Scientist: An arginine stands on a strand of our target, a DUF4440 domain-containing protein from Pseudomonadota, offering a positive charge beside a patch of hydrophobic side chains. A 67-residue minibinder is meant to cover that surface.

The target sequence is: MTLQALQAAVADLNLRWDAAFNRGDAAALAALYDEQGAVLPAGGNAALGSAQIEALFAGAIDQGLHNHRIEQHAVIGDSEVATQRGRWSAQANGEGGLQTFSGHLTMVYRRQPDRSWRLITHIWN

The starting binder is: SDEEDAIVDKIIDSGMDGVDPDIEKAMKLLVKAKEKEGAEEFFEQMVKYYAPDDPEELIEILKKLMD

The two are predicted to dock like this:
Amino acid sequence: MTLQALQAAVADLNLRWDAAFNRGDAAALAALYDEQGAVLPAGGNAALGSAQIEALFAGAIDQGLHNHRIEQHAVIGDSEVATQRGRWSAQANGEGGLQTFSGHLTMVYRRQPDRSWRLITHIWN
Amino acid sequence: SDEEDAIVDKIIDSGMDGVDPDIEKAMKLLVKAKEKEGAEEFFEQMVKYYAPDDPEELIEILKKLMD
């Protein structure tokens, strides 16, 4: 697999991730993760497995987080394991008006038998 | 390099139990690529998650590998 092909595959996953979050579809978000995947949020407890991951993101969506965007900076991997470094941003309405949140993220992917990728770890700050 | 891979192996063996082999591979890939920006956060969170009792020494070693 070429680096360019890997970068394109991760970029597609980022678009699908953002689209699912931004339409409020926590189940579609969780489906992007391996069933045994882990999410390690800033300042929170790990969400382990599909049900906890779905609940974590459903909670964020319910609190009004929206306009999520992933900015891909680096993609590294081979035909079986890939990782992305990048930035994320999102917005929420608070009592003081619109608030913007942003930070770094790292995502790790495992290649599936059908040649697709699933997230096995997702960390942000 | 094989030397960097061995150092990551030692970090995992010394204090990080139950690390997914694909996560271990991702750590090695980030070290080899010298991707410093944001990678330190990944290492910090991985070490804290897998070795919560004394993560600081392991984090410092990983940061030095990124130099």

How do they fit together?

Colleague: Every structure and outcome here is computed rather than measured. That arginine is the target's R110, and the binder's D20 and D22 form salt bridges with it. Binder helices 2 and 3 lie across the target's strands, while the loop between them meets the target's R85. Each trial is compared with the baseline, the best design so far.

Scientist: In that loop, the binder's E37 makes a backbone hydrogen bond to the target's R85 and touches H104. What does E37Q do?

Colleague: It comes out level in the prediction, so the baseline stays. Glutamine hydrogen-bonds to the target's H104 while the R85 bond disappears, which may be an even trade.

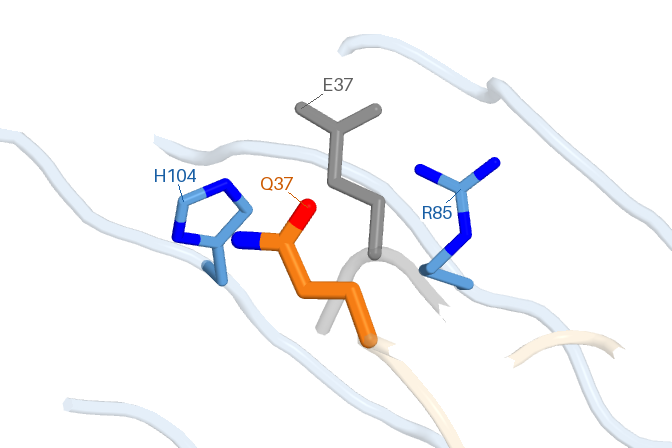
E37Q near target R85 and H104, with the old side chain gray, the new one orange and target residues blue. These views use one predicted model apiece and draw its polar contacts as dashes; only those that persist from model to model count as bonds in the text.

Scientist: What about Q45R/P55S? The binder's Q45, in helix 3, rests on the target's I123, while P55, in helix 4, has no lasting contact.

Colleague: The pair ties with the baseline and is set aside. Arginine keeps the I123 contact, touches the target's L40 and hydrogen-bonds to the target backbone at L40, P41 and W124. Serine stays unengaged. The binder's M46 loses I123, possibly offsetting the gains.

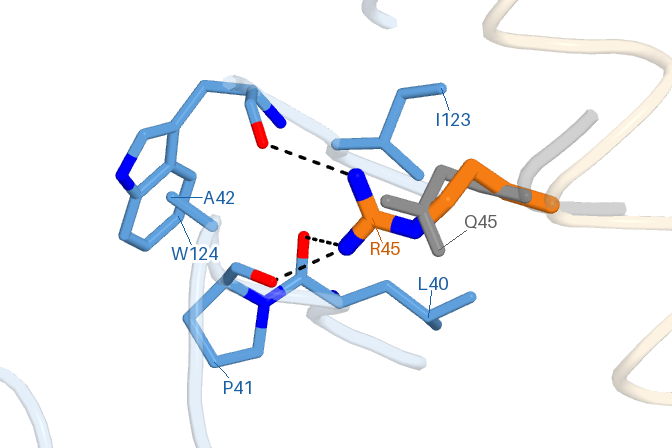
Q45R with target L40, P41, A42, I123 and W124.

Scientist: The binder's loop residue G38 only grazes the target's R85 and T106. How does G38T fare?

Colleague: The prediction hardly moves, and glycine stays. Threonine leans on R85 and hydrogen-bonds to it, but the binder's M46 again loses the target's I123, so the changes may cancel.

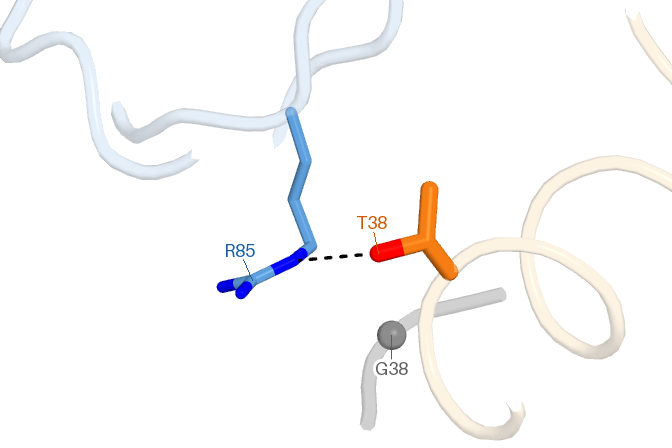
G38T beside target R85, with the old binder laid onto the new pose.

Scientist: Suppose that mutation comes paired, as D22Q/G38T. The binder's D22, in helix 2, touches the target's V81 as well as bridging to R110.

Colleague: That variant comes out far behind and is dropped. It cannot be placed reliably on the target, so there are no new contacts to describe. Since G38T alone is neutral, suspicion falls on D22Q, which removes a negative charge facing the arginine.

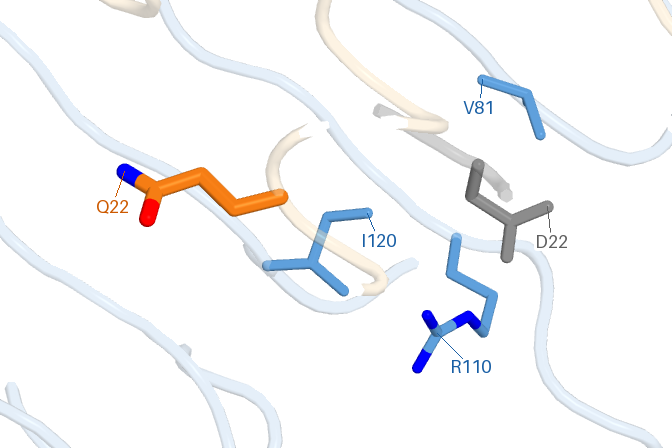
D22Q with target V81, R110 and I120, the variant laid onto the earlier design's pose.

Scientist: Farther along helix 2, the binder's L29 lies against the target's I76. What happens with L29M?

Colleague: It comes out ahead in the prediction and becomes the baseline. Methionine touches the target's I76, G77 and V81, so its longer, flexible chain probably follows this surface better. Elsewhere, the binder's E37 gains a salt bridge to the target's R85, and its I23 loses the target's T121.

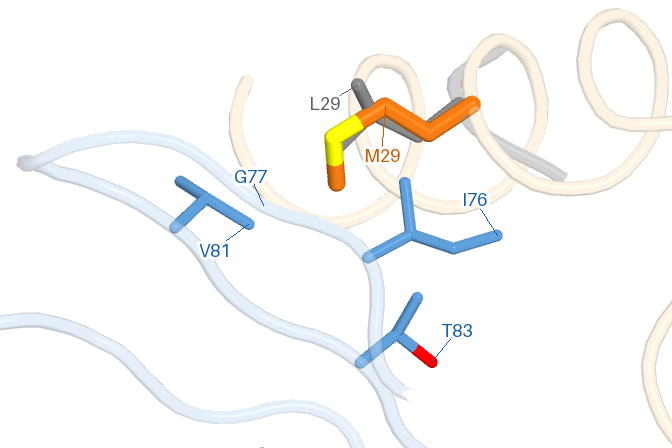
L29M among target I76, G77, V81 and T83.

Scientist: One turn away, the binder's K25 forms a salt bridge with the target's D78 and lies along V81. And K25N?

Colleague: The prediction puts it far behind, with no trustworthy arrangement of the complex, so lysine stays. Asparagine is short and neutral, and probably replaces neither the charged tip nor the hydrocarbon stem.

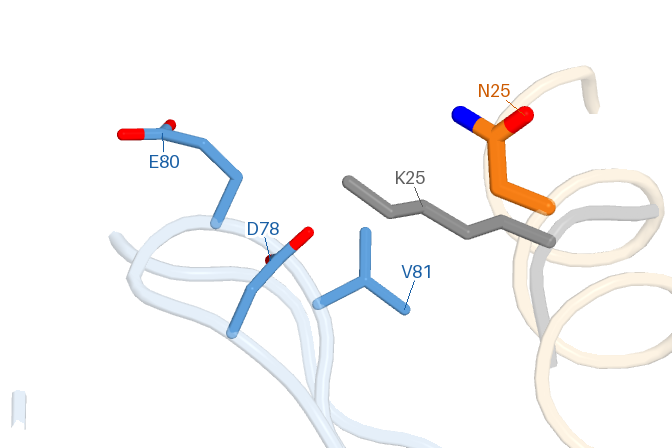
K25N with target D78, E80 and V81.

Scientist: The binder's D20 pairs with the target's R110 from a loop. Where does D20A land?

Colleague: Behind the baseline, so it is not kept. Alanine holds no lasting contact. The binder's D22 now also rests against R110, but that apparently cannot make up for the missing salt bridge.

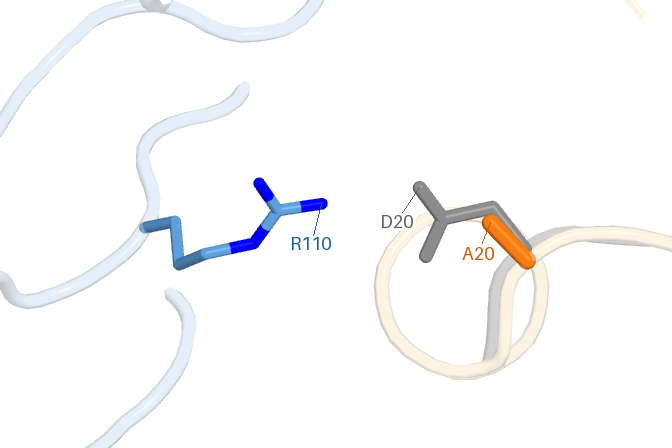
D20A beside target R110.

Scientist: The binder's E24, in helix 2, has no regular partner on the target. What does E24R do?

Colleague: It comes out ahead and joins L29M in the baseline. Arginine has no regular partner either, so direct contacts do not explain this. Elsewhere, binder Y50 gains a hydrogen bond to target T121, binder Y49 reaches target A38, and binder D22 settles against target R110, while binder F42 loses target V108. The charge reversal may act indirectly, through how the helices sit.

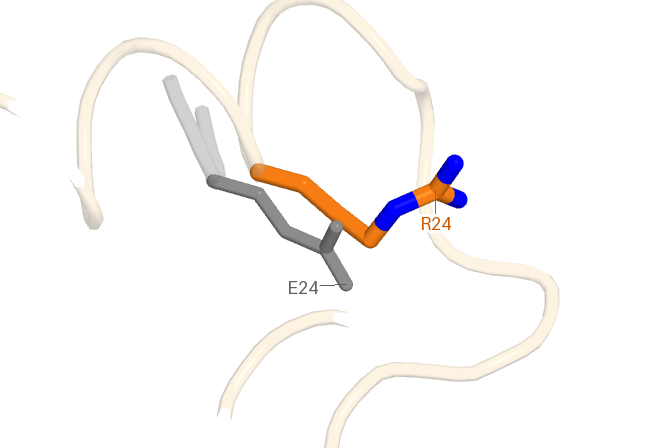
E24R, with no target residue close enough to be drawn.

Scientist: In helix 3, the binder's F42 covers the target's H104, L105, T106, I123, W124 and N125. How about F42L?

Colleague: Leucine moves ahead in the prediction and is carried forward. It covers the same patch apart from T106. The binder's A39 and Y50 now rest on the target's R85 and T121 respectively, while its E37 leaves H104. A smaller hydrophobic side chain may let its neighbors settle closer.

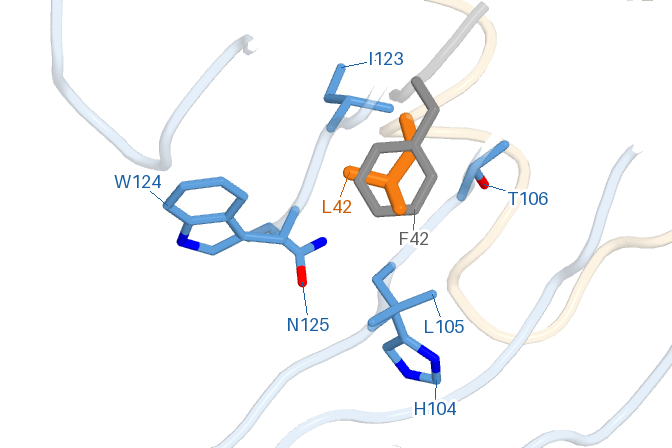
F42L against target H104, L105, T106, I123, W124 and N125.

Scientist: So the binder's Y50, also in helix 3, both touches and hydrogen-bonds to the target's T121. What comes of Y50N?

Colleague: It falls far behind, and tyrosine stays. Asparagine keeps no steady hold on the target, probably because it is too short. Other contacts shift in both directions: binder I23 gains target V108, for example, while binder L42 loses target H104.

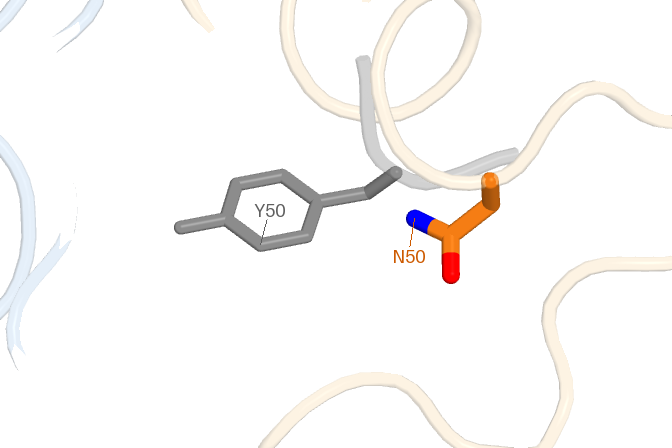
Y50N, with the old binder laid onto the new pose and no target residue near enough to show.

Scientist: On the same helix, the binder's M46 sits over the target's T121 and I123. And M46L?

Colleague: That is a draw, leaving the baseline unchanged. Leucine keeps I123 but not T121, and the binder's L30 picks up the target's T106. Another hydrophobic side chain of similar size seems to serve equally well.

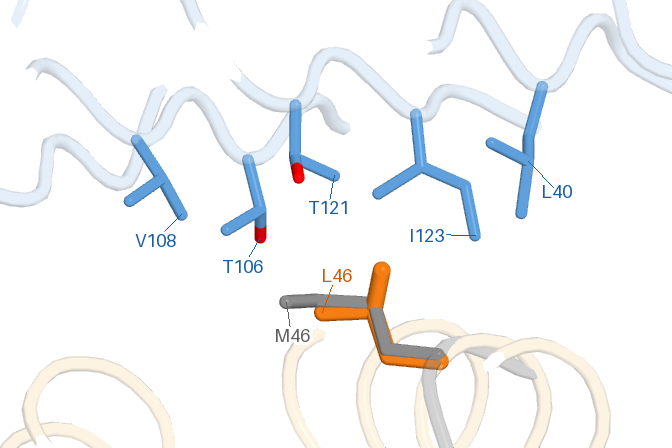
M46L with target L40, T106, V108, T121 and I123.

Scientist: Take L30I/E35F. The binder's L30, in helix 2, touches the target's T83, and its loop residue E35 lies against the target's R85 in a salt bridge.

Colleague: Together they come out ahead, and both enter the baseline. Isoleucine still touches T83, while phenylalanine spreads over the target's A74, V75, I76, T83, Q84 and R85. Binder G38 gains a backbone hydrogen bond to target H104, and binder M29 loses I76. The ring's broad coverage plausibly outweighs the lost salt bridge, but neither mutation is tested alone, so neither can take the credit.

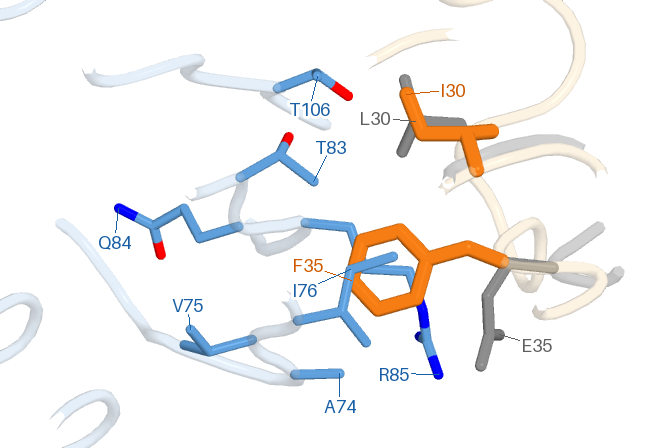
L30I/E35F with target A74, V75, I76, T83, Q84, R85 and T106.

Scientist: What about D20G/D22S? Both binder aspartates bridge to the target's R110, and D22 also rests against it and V81.

Colleague: The prediction leaves this pair far behind, so the aspartates stay. Glycine has no lasting contact, and serine only brushes the target's V81, R110 and I120. Among other shifts, binder Y50 loses its hold on target T121. Leaving R110 without either acidic partner is the likely cause, consistent with the earlier mutations here.

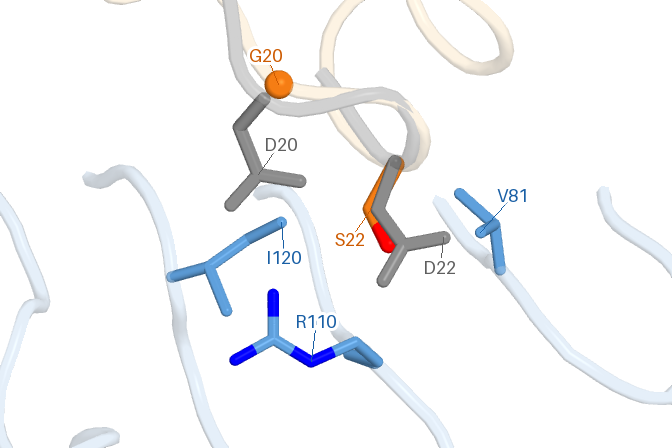
D20G/D22S near target V81, R110 and I120.

Scientist: The binder's E37 now has both a salt bridge and a backbone hydrogen bond to the target's R85. How does E37Q do on this baseline?

Colleague: It comes out even and is not adopted. Glutamine simply lies against R85, and binder G38 loses its bond to target H104. These polar contacts apparently add little overall.

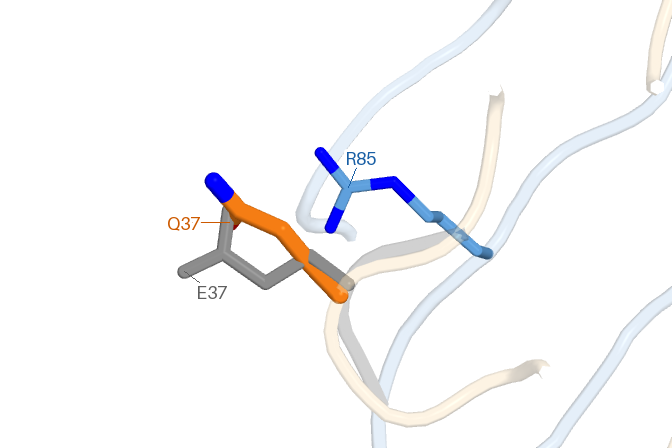
E37Q beside target R85.

Scientist: In helix 2, the binder's small A26 touches the target's V108. What is the effect of A26I?

Colleague: Neither ahead nor behind, so alanine remains. Isoleucine reaches the target's V81, A82 and T83 as well as V108. There seems to be room for it, but wider contact brings no predicted advantage.

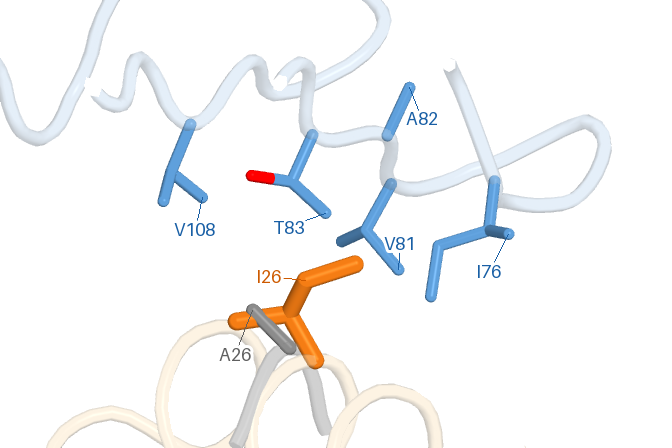
A26I among target I76, V81, A82, T83 and V108.

Scientist: Consider L42S/M46R. In this baseline, the binder's L42 touches the target's H104 through T106 and I123 through N125, and its M46 touches the target's T121 and I123.

Colleague: It comes out far behind and is discarded, with no dependable placement on the target. Serine probably leaves a gap, while arginine brings charge onto a largely nonpolar patch. The trial cannot separate their effects.

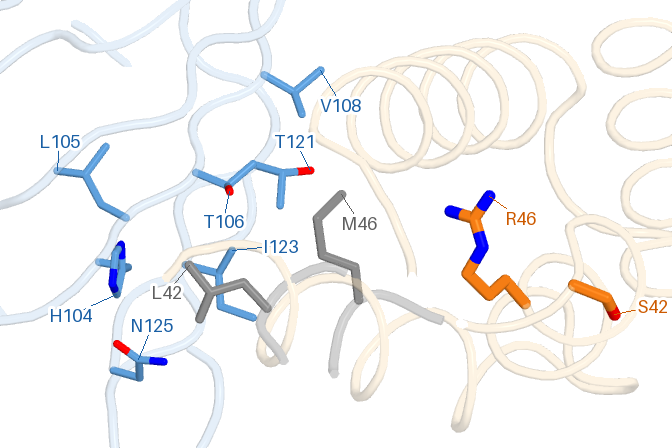
L42S/M46R with target H104, L105, T106, V108, T121, I123 and N125, the variant laid onto the earlier design's pose.

Scientist: And with the binder's L42 on that same patch, what does L42Y give?

Colleague: Tyrosine lands behind in the prediction, so leucine stays. It touches the target's T106, V108, T121 and I123 and hydrogen-bonds to T121, but gives up H104, L105, W124 and N125. Binder I30 also loses target T83. Since phenylalanine trails leucine too, an aromatic ring may fit this spot less well.

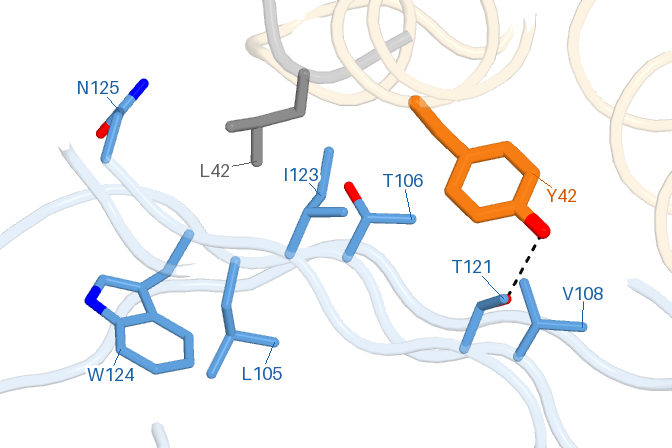
L42Y with target L105, T106, V108, T121, I123, W124 and N125.

Scientist: The binder's Y49, in helix 3, lies over the target's A38, L40 and A46. How does Y49L compare?

Colleague: The two come out about equal, and the baseline stands. Leucine only skims the target's A38, A46, T121 and I123, and binder Q45 loses I123. That suggests this ring's contacts contribute little.

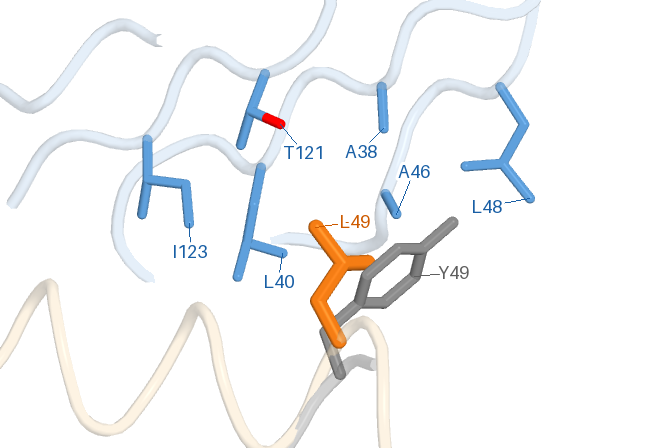
Y49L near target A38, L40, A46, L48, T121 and I123.

Scientist: Which design ranks highest overall?

Colleague: The one carrying E24R/L29M/L30I/E35F/F42L. It comes out far ahead of the start, and its interface is predicted with confidence.

Its sequence is: SDEEDAIVDKIIDSGMDGVDPDIRKAMKMIVKAKFKEGAEELFEQMVKYYAPDDPEELIEILKKLMD

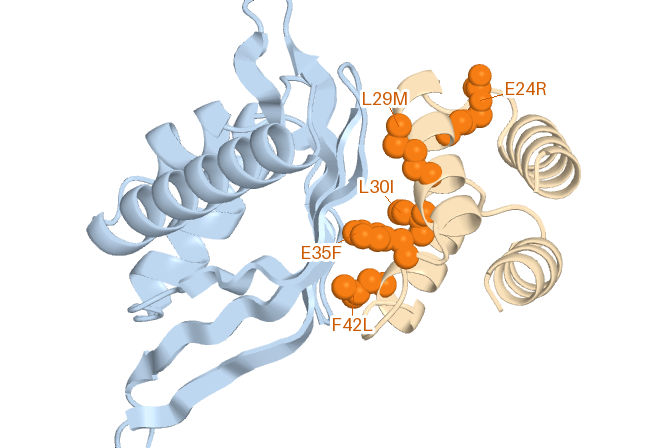
The whole final complex, with the target pale blue, the binder pale orange and side chains that differ from the start as orange spheres.

Scientist: So what does this target want from a binder?

Colleague: The predictions favor matched charges beside well-fitted hydrophobic contact. On the binder, that means acidic side chains at 20 and 22 facing the target's R110, and lysine at 25 reaching the target's D78 and E80. Over the target's strands around I123, they favor leucine at binder position 42, methionine or leucine at 46, and tyrosine at 50 to reach the target's T121. Near the target's A74 to G77 and T83 to R85, they favor binder methionine at 29 and the combination of isoleucine at 30 with phenylalanine at 35. Arginine at 24 is favored too, without steady contact of its own.

They disfavor removing the charges at binder positions 20, 22 and 25, shortening 50 to asparagine, putting an aromatic ring at 42, or making 42 and 46 polar together. Binder positions 26, 37, 38, 45 and 49 tolerate the substitutions tried, and extra contacts there bring no gain in predicted binding.